# Editing a nanobody against a DUF1257 domain-containing protein

The target is a DUF1257 domain-containing protein from a Chloroflexota bacterium.

Target sequence: MSHFTRVRTQFRDLDRMRTALVDLGYTVEEGAVRGYQGRQEKADIVVRTDTDFDIGFRREGESVIMVGDFWGLRINRSEFLQQVTQRYAYLTVSEQAAANGWQMTTEEVQEDGSIRLVMQRWA

Starting nanobody, numbered sequentially along the chain: EVQLVESGGGLVQAGGSLRLSCVASGIISSLYYMAWYRQPPGNERDWVATILAGVIVYADSVKGRFTVSRDNAKNTLYLQMNSLEPEDTATYYCWDNQNKIWGQGTLVTVSS

A model of the two together, with the target as the first chain:
Amino acid sequence: MSHFTRVRTQFRDLDRMRTALVDLGYTVEEGAVRGYQGRQEKADIVVRTDTDFDIGFRREGESVIMVGDFWGLRINRSEFLQQVTQRYAYLTVSEQAAANGWQMTTEEVQEDGSIRLVMQRWA
Amino acid sequence: EVQLVESGGGLVQAGGSLRLSCVASGIISSLYYMAWYRQPPGNERDWVATILAGVIVYADSVKGRFTVSRDNAKNTLYLQMNSLEPEDTATYYCWDNQNKIWGQGTLVTVSS
């Protein structure tokens, strides 16, 4: 039987997700997510791991779904998703700031792992 | 379906503190992408701070004085305001960027 898990995420922009994953040092491809007993499922982004199991992201409507056979992966799902989400959020804020004429002046990583930014208007 | 209700505004002397709350009701994704804005009397609405997942961003005018936090169990976003100045007088709104919803606002008045 399939052990693929699908987790709804808050992501909306697949291109930004690809950039976030690459920034975190992951190898990303298009194609099929590999799972238990050679099972496969299509995804828009496929994250290769050091195992025979992959993590995928697929758009479904307005949402992006994370897909994977997490029984076979050696990655903590929550920790992975948190890291990707934080990088994605950083990229989102940076793009919006640049588009709206804001400049980042301070960046600090807090003790709880969150990122604190300060923005100043140009002009 | 989703509503945002701000509270905690009031009259405070310069140098004082207030904590604003924004309670979300209905379906809201763990307060994922939220912001605080303020509108001084007779002026345009101006951005104060944003929280997006684990990233918190402040306008430089409030750096070090204002702190955003959230309590997902209570569906509540907070704005702790310290060292208030008369220029901070405004109606404060929370904004849910994901659902494109404004709160109704809470008035903060800072007197000299």

All structures and effects described here come from computational prediction, not from measurement.

## CDR1 and CDR2 at the target's helix

The first variant, Y32I+Y58W, ranks worse than the starting design. In the binder's CDR1, Y32 rests against target Q10 and T85. In CDR2, Y58 lies against target R116 while its backbone hydrogen-bonds to L117 and M119. The variant cannot be placed reliably on the target, so there are no new contacts to read, and either edit could be responsible.

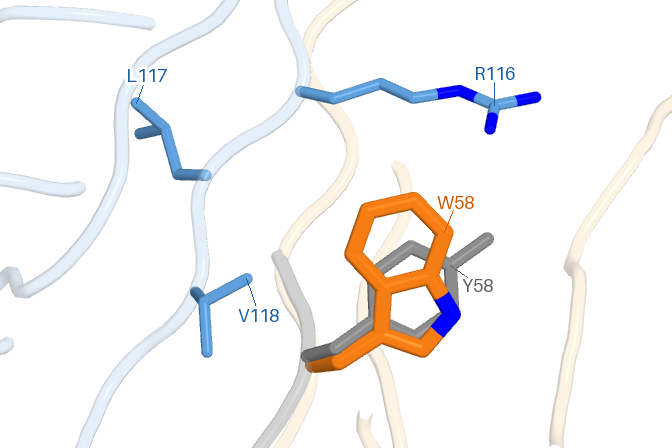
Y58W beside target R116, L117 and V118, with the old side chain gray, the new one orange and the target blue. Here and below, any dashes link polar atoms that lie close in one sampled model; a bond that most other predictions lack is treated as absent in the text.

Y33V+V55P also ranks worse. Binder Y33 touches T92 and hydrogen-bonds to Q96 on the target's helix, while V55 sits between helix residue A89 and strand residue L117. Valine cannot offer that side-chain hydrogen bond and proline constrains the backbone, though the uncertain binding mode leaves both explanations untested.

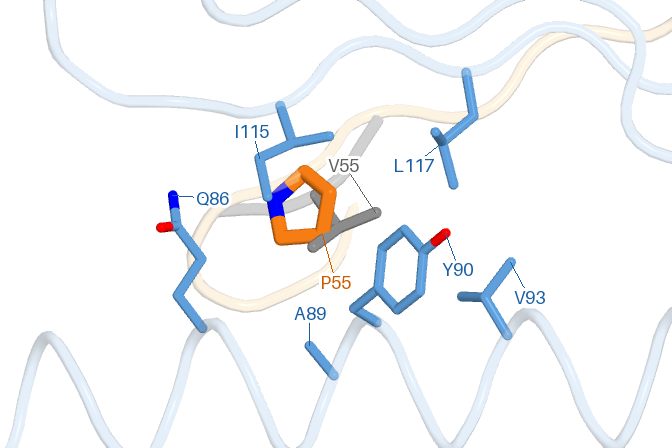
V55P, laid onto the earlier design's pose, among target A89, Y90, V93 and L117.

Y32K on its own is expected to reduce affinity. A flexible, charged chain replaces the ring that meets target Q10 and T85, and no dependable pose emerges. I infer that the flat aromatic surface helps seat CDR1.

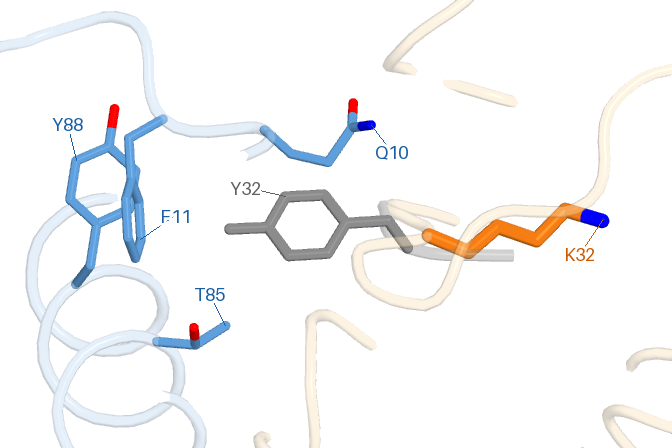
Y32K near target Q10, F11, T85 and Y88.

Y32G+Y33D ranks below the starting design too. It removes both rings, which lie against target Q10, T85 and T92, and the model cannot settle on a complex. Lost packing is a plausible cause.

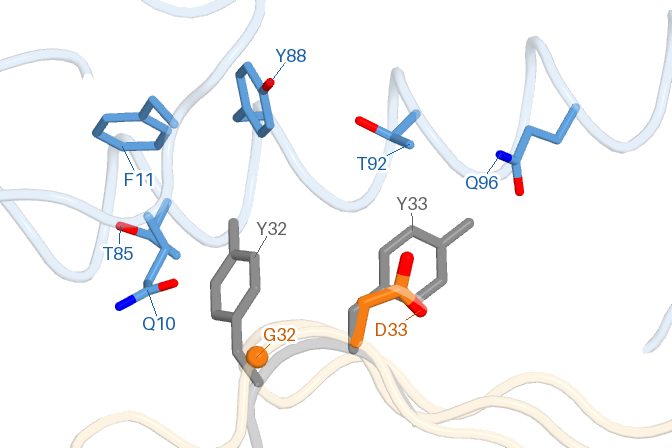
Y32G+Y33D, laid onto the earlier design's pose, with target Q10, T85, T92 and Q96.

With Y33D+V55T, predicted affinity falls. Aspartate is much shorter than the tyrosine that reaches target Q96, and threonine brings a hydroxyl to the nonpolar spot by A89 and L117. The docking is again uncertain.

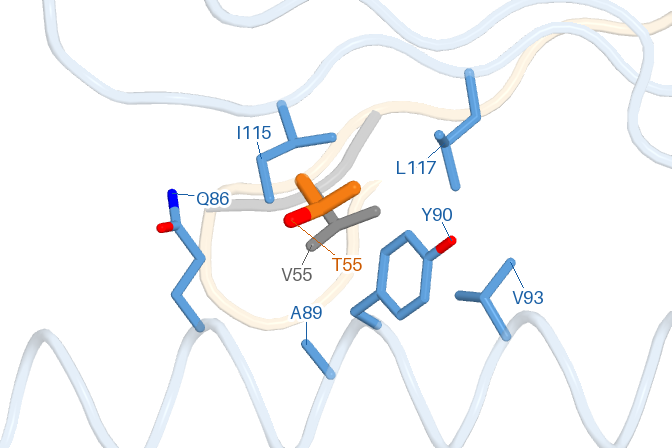
V55T, laid onto the earlier design's pose, near target A89, Y90, V93 and L117.

S29N+L52E ranks worse, so the starting design remains the incumbent. Binder S29 only grazes target Q10, whereas L52 covers A89, T92 and V93. The variant has no trustworthy pose, but I suspect the glutamate, since burying a charge against a largely nonpolar helix face is costly.

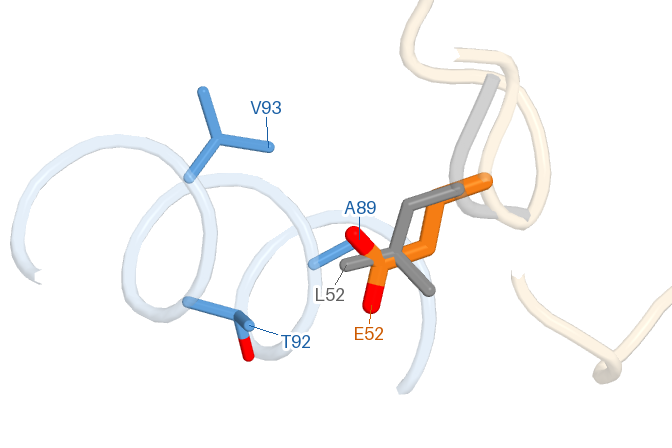
L52E facing target A89, T92 and V93.

## CDR2 along the target's strand

I56T ranks far better and becomes the incumbent. Before and after, the binder's backbone at this position hydrogen-bonds to target I115 and L117, pairing as neighbouring strands do in a sheet. Those unchanged contacts do not explain the gain. Threonine keeps the β-branching that suits a strand and may be more comfortable than isoleucine near water, but that is conjecture.

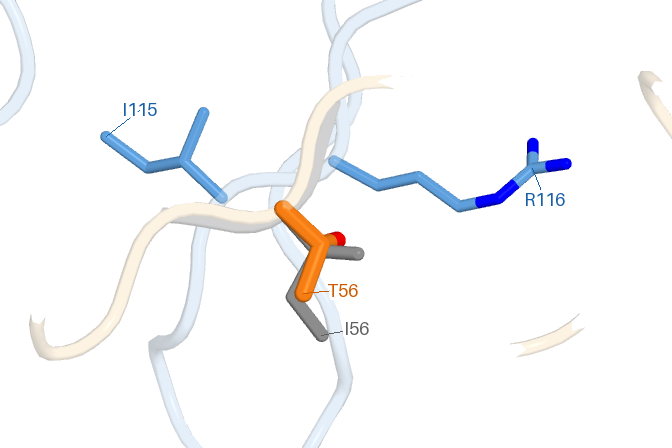
I56T alongside target I115 and R116.

Against this new incumbent, Y33E+Y58R ranks far worse. Binder Y33, now resting on target T92, gives way to an acid, and the ring lying against target R116 becomes another arginine. Repulsion between like charges is a reasonable guess, but the edits come together and yield no credible complex.

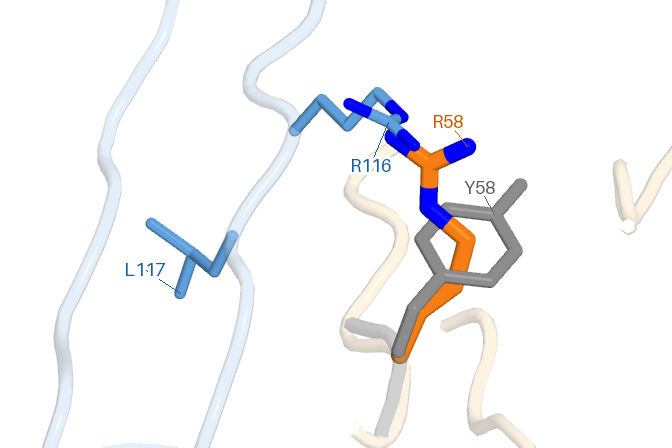
Y58R, laid onto the earlier design's pose, beside target R116 and L117.

V57A+Y58D is expected to enhance affinity, and both edits are carried forward. Binder D58 forms a salt bridge with target R116 and keeps the backbone bonds to L117 and M119. Where V57 touches target V93, L117 and M119, the smaller A57 touches only M119, while binder V55 gains Y90 and V93. The charge pairing could help, as could a closer fit around the alanine, and this variant cannot separate them.

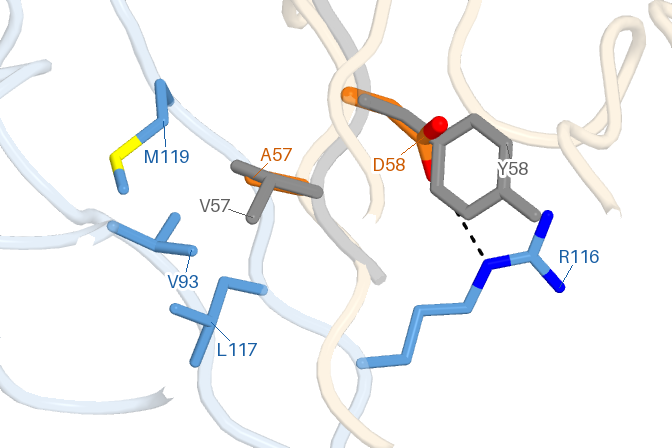
V57A+Y58D with target V93, R116, L117 and M119.

S29A+D58Y ranks about level with the incumbent and is not kept. Binder position 29 loses its faint touch on target Q10, the restored tyrosine trades the salt bridge for packing against R116, and A57 slips off M119. The backbone pairing survives. Unless the edits offset each other, the salt bridge seems dispensable.

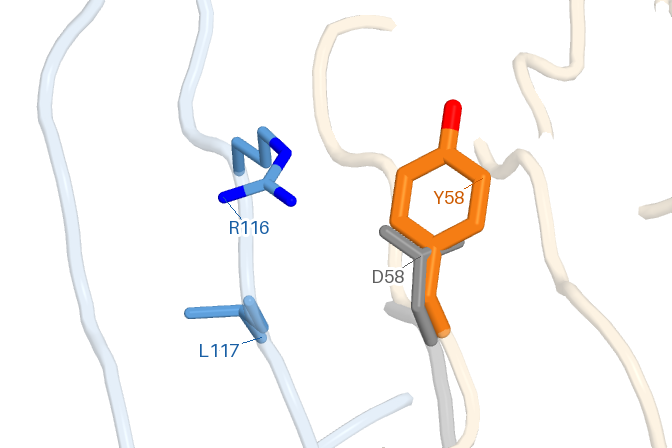
D58Y next to target R116 and L117.

A large drop in predicted affinity follows G54A+V55Q. In the incumbent, the backbone of G54 bonds to target I115, and V55 nestles among A89, Y90, V93 and L117. The variant cannot be positioned with any certainty. A long, polar glutamine looks ill suited to that hydrophobic groove, although the alanine may contribute.

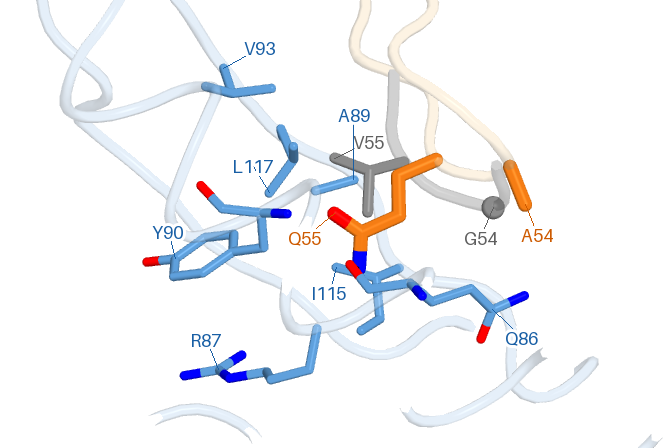
G54A+V55Q among target Q86, A89, Y90, V93, I115 and L117.

D58Y+N97I ranks worse. Tyrosine again replaces the salt bridge to target R116 with packing, and CDR3 position 97, previously without a stable contact, just brushes target Q96. Small shifts follow: binder Y33 gains Y88, the G54 backbone bonds to Q86, V55 loses V93, and A57 exchanges M119 for L117. Since D58Y also appears in the level variant, suspicion falls on N97I or the combination, but the contacts give no clear cause.

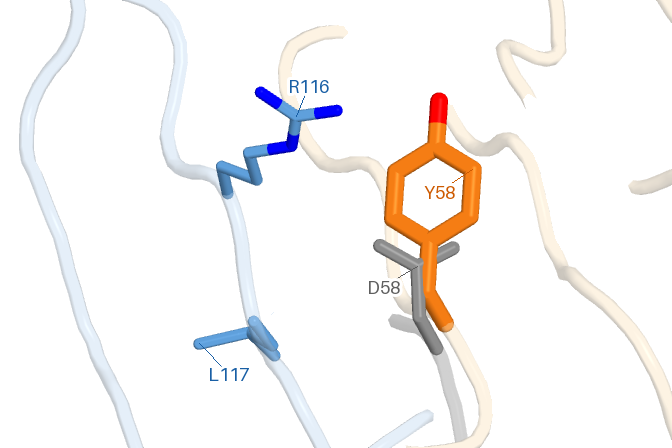
D58Y against the target strand at R116 and L117.

Y33D+T56I is expected to reduce affinity. Binder Y33, which in this incumbent leans on target V93 and Q96, becomes an aspartate that only hydrogen-bonds to Q96. Position 56 keeps its backbone bonds to I115 and L117. The result agrees with the earlier preference for threonine there, though losing the ring may cost something too.

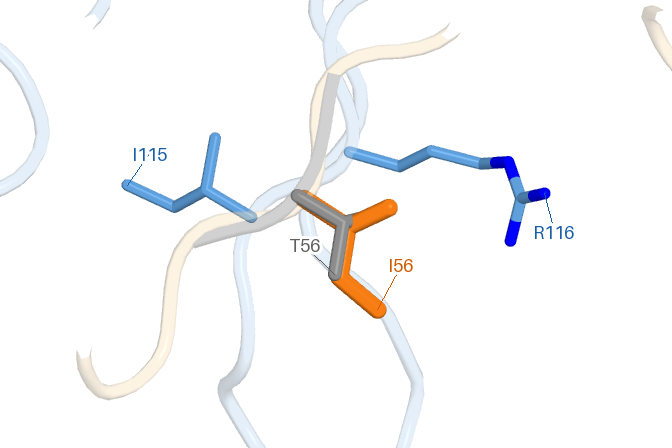
T56I alongside target I115 and R116.

## Where helix and strand meet

L52H+A57L ranks far worse. It puts a polar ring where the binder's leucine covers target A89, T92 and V93, and a bulky side chain where alanine meets M119. Poorer hydrophobic matching or crowding could be at work, but the modelled arrangement is too uncertain to tell.

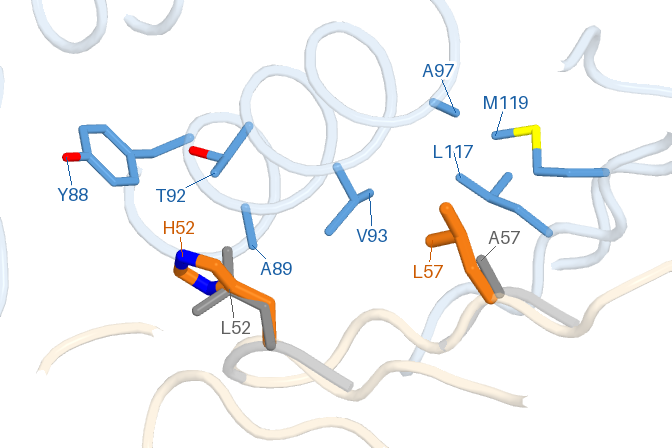
L52H+A57L with target A89, T92, V93, L117 and M119.

Y33M+A57L likewise falls far below the incumbent and has no reliable pose. Methionine replaces the binder ring that meets target V93 and Q96, and leucine again enlarges the residue beside M119. The shared edit makes A57L a suspect without isolating it.

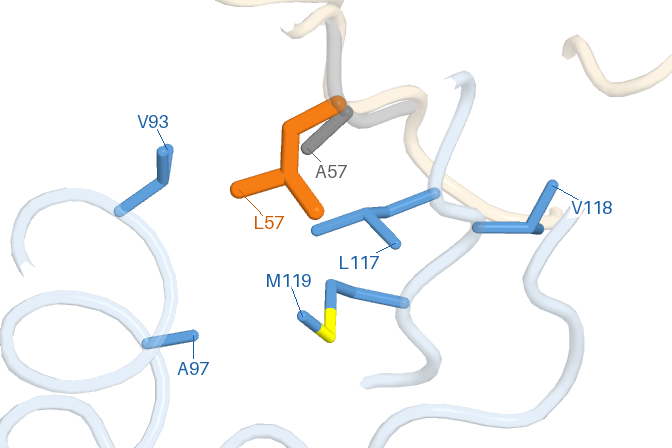
A57L near target V93, A97, L117 and M119.

L52Y+G54N ranks better and takes over as the incumbent. Binder Y52 keeps the leucine's contacts with target A89, T92 and V93 and extends to Y88. N54 preserves the backbone bond to I115, lies against Q86 and S114, and hydrogen-bonds to Q86, while binder V55 lets go of V93. A broader ring on the helix and an amide among polar neighbours both make chemical sense, and either or both may supply the gain.

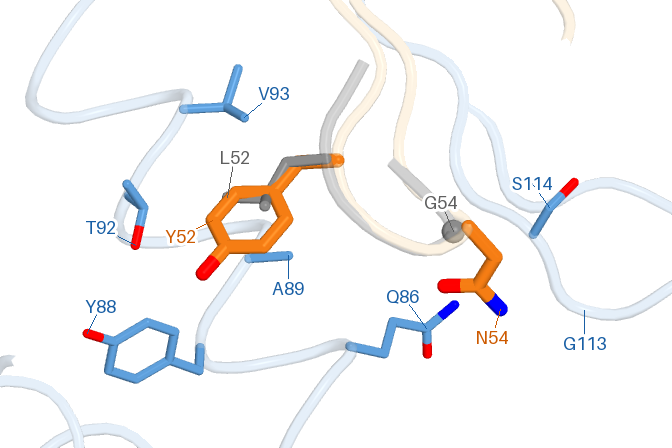
L52Y+G54N with target Q86, Y88, A89, T92, V93 and S114.

For N54K+A57L, the prediction is reduced affinity. Binder K54 still lies against target Q86 and S114 and pairs with I115, but its hydrogen bond to Q86 now comes from the backbone. L57 reaches V93 and L117 as well as M119, binder Y33 picks up V93, and V55 picks up Q86. So leucine can be accommodated here, yet added contact does not ensure a better rank. It may fit awkwardly, or the asparagine's amide may be missed.

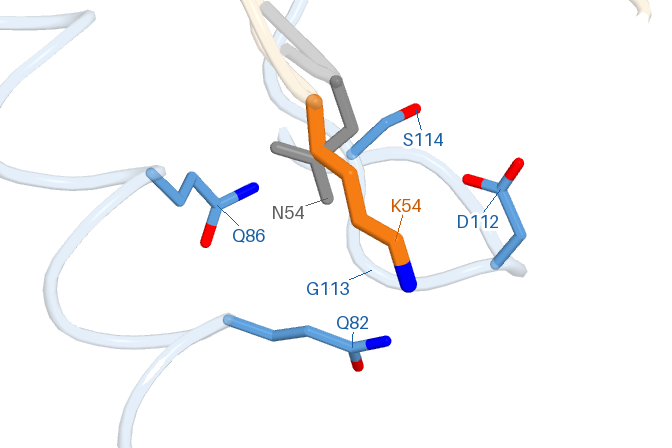
N54K near target Q82, Q86, D112 and S114.

## CDR1 and the neighbouring groove

Y33H leaves the ranking essentially unchanged, and the incumbent stays. The binder's tyrosine rests on target T92, whereas histidine only skims T92 and Q96. Binder S29 also loses the hydrogen bond it makes to Q10 in the incumbent. Neither contact appears to matter much in this design.

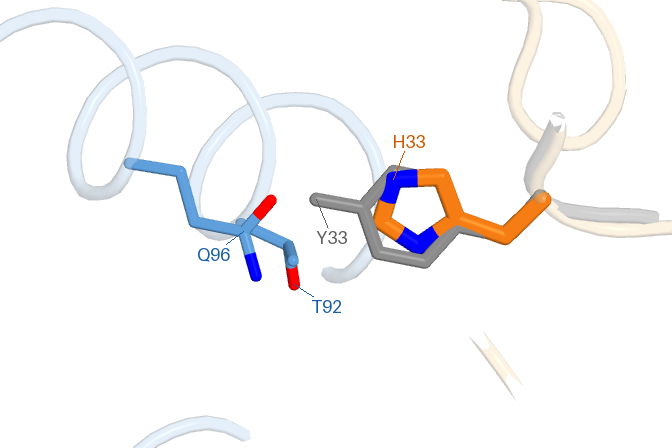
Y33H beside target T92 and Q96.

S29T+V55T ranks worse. Binder T29 merely brushes target Q10 instead of hydrogen-bonding to it, and Y32 loses Q10 while Y33 gains Q96. T55 stays against Y90 and L117 but exchanges A89 for V93. Because the S29 bond seems expendable, a hydroxyl in the hydrophobic groove is the likelier cause, although loosening Y32 could also count.

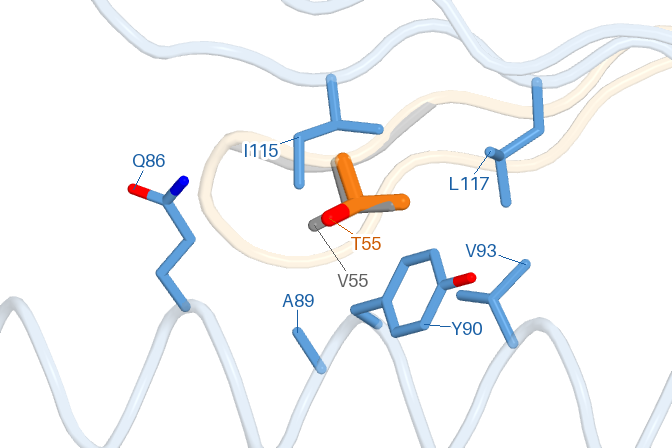
V55T among target A89, Y90, V93 and L117.

## What this target wants from a binder

The best design carries L52Y+G54N+I56T+V57A+Y58D, all in CDR2. It ranks far better than the start, and its interface is predicted with confidence.

Its sequence: EVQLVESGGGLVQAGGSLRLSCVASGIISSLYYMAWYRQPPGNERDWVATIYANVTADADSVKGRFTVSRDNAKNTLYLQMNSLEPEDTATYYCWDNQNKIWGQGTLVTVSS

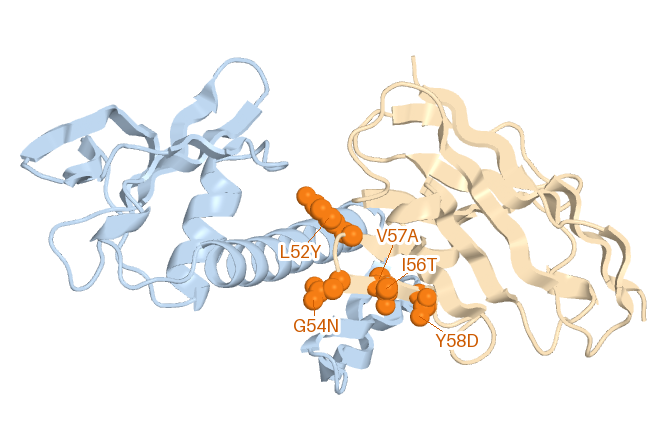
The whole final complex, with the target pale blue, the binder pale orange and the side chains that differ from the start as orange spheres.

The predictions favor a binder that pairs its backbone with the target's strand at I115, L117 and M119, using positions 54, 56, 58 and 60, while covering the adjacent helix. Threonine at 56 is the best-supported choice, being the only gain traced to a single edit. Position 58 accepts aspartate or tyrosine, and the salt bridge to target R116 does not persist in the best design.

Toward the helix, the favored binder has a broad, largely nonpolar side chain such as tyrosine at 52, asparagine at 54 beside target Q86, valine at 55 in the groove and a small alanine at 57. In CDR1, the predictions favor keeping Y32 against target Q10 and T85, while position 33 takes tyrosine or histidine. The framework contributes too, although no variant tests it: binder D46 forms a salt bridge with target R121, W47 lies against W102 and M119, and K63 meets V118. Binder A59 in CDR2 also touches W102.

The clearest thing to avoid is lysine at 32. The predictions also disfavor polar residues or proline at 55, glutamate or histidine at 52, leucine at 57, arginine or tryptophan at 58, and acids at 33, though each of these warnings rests on variants with paired edits.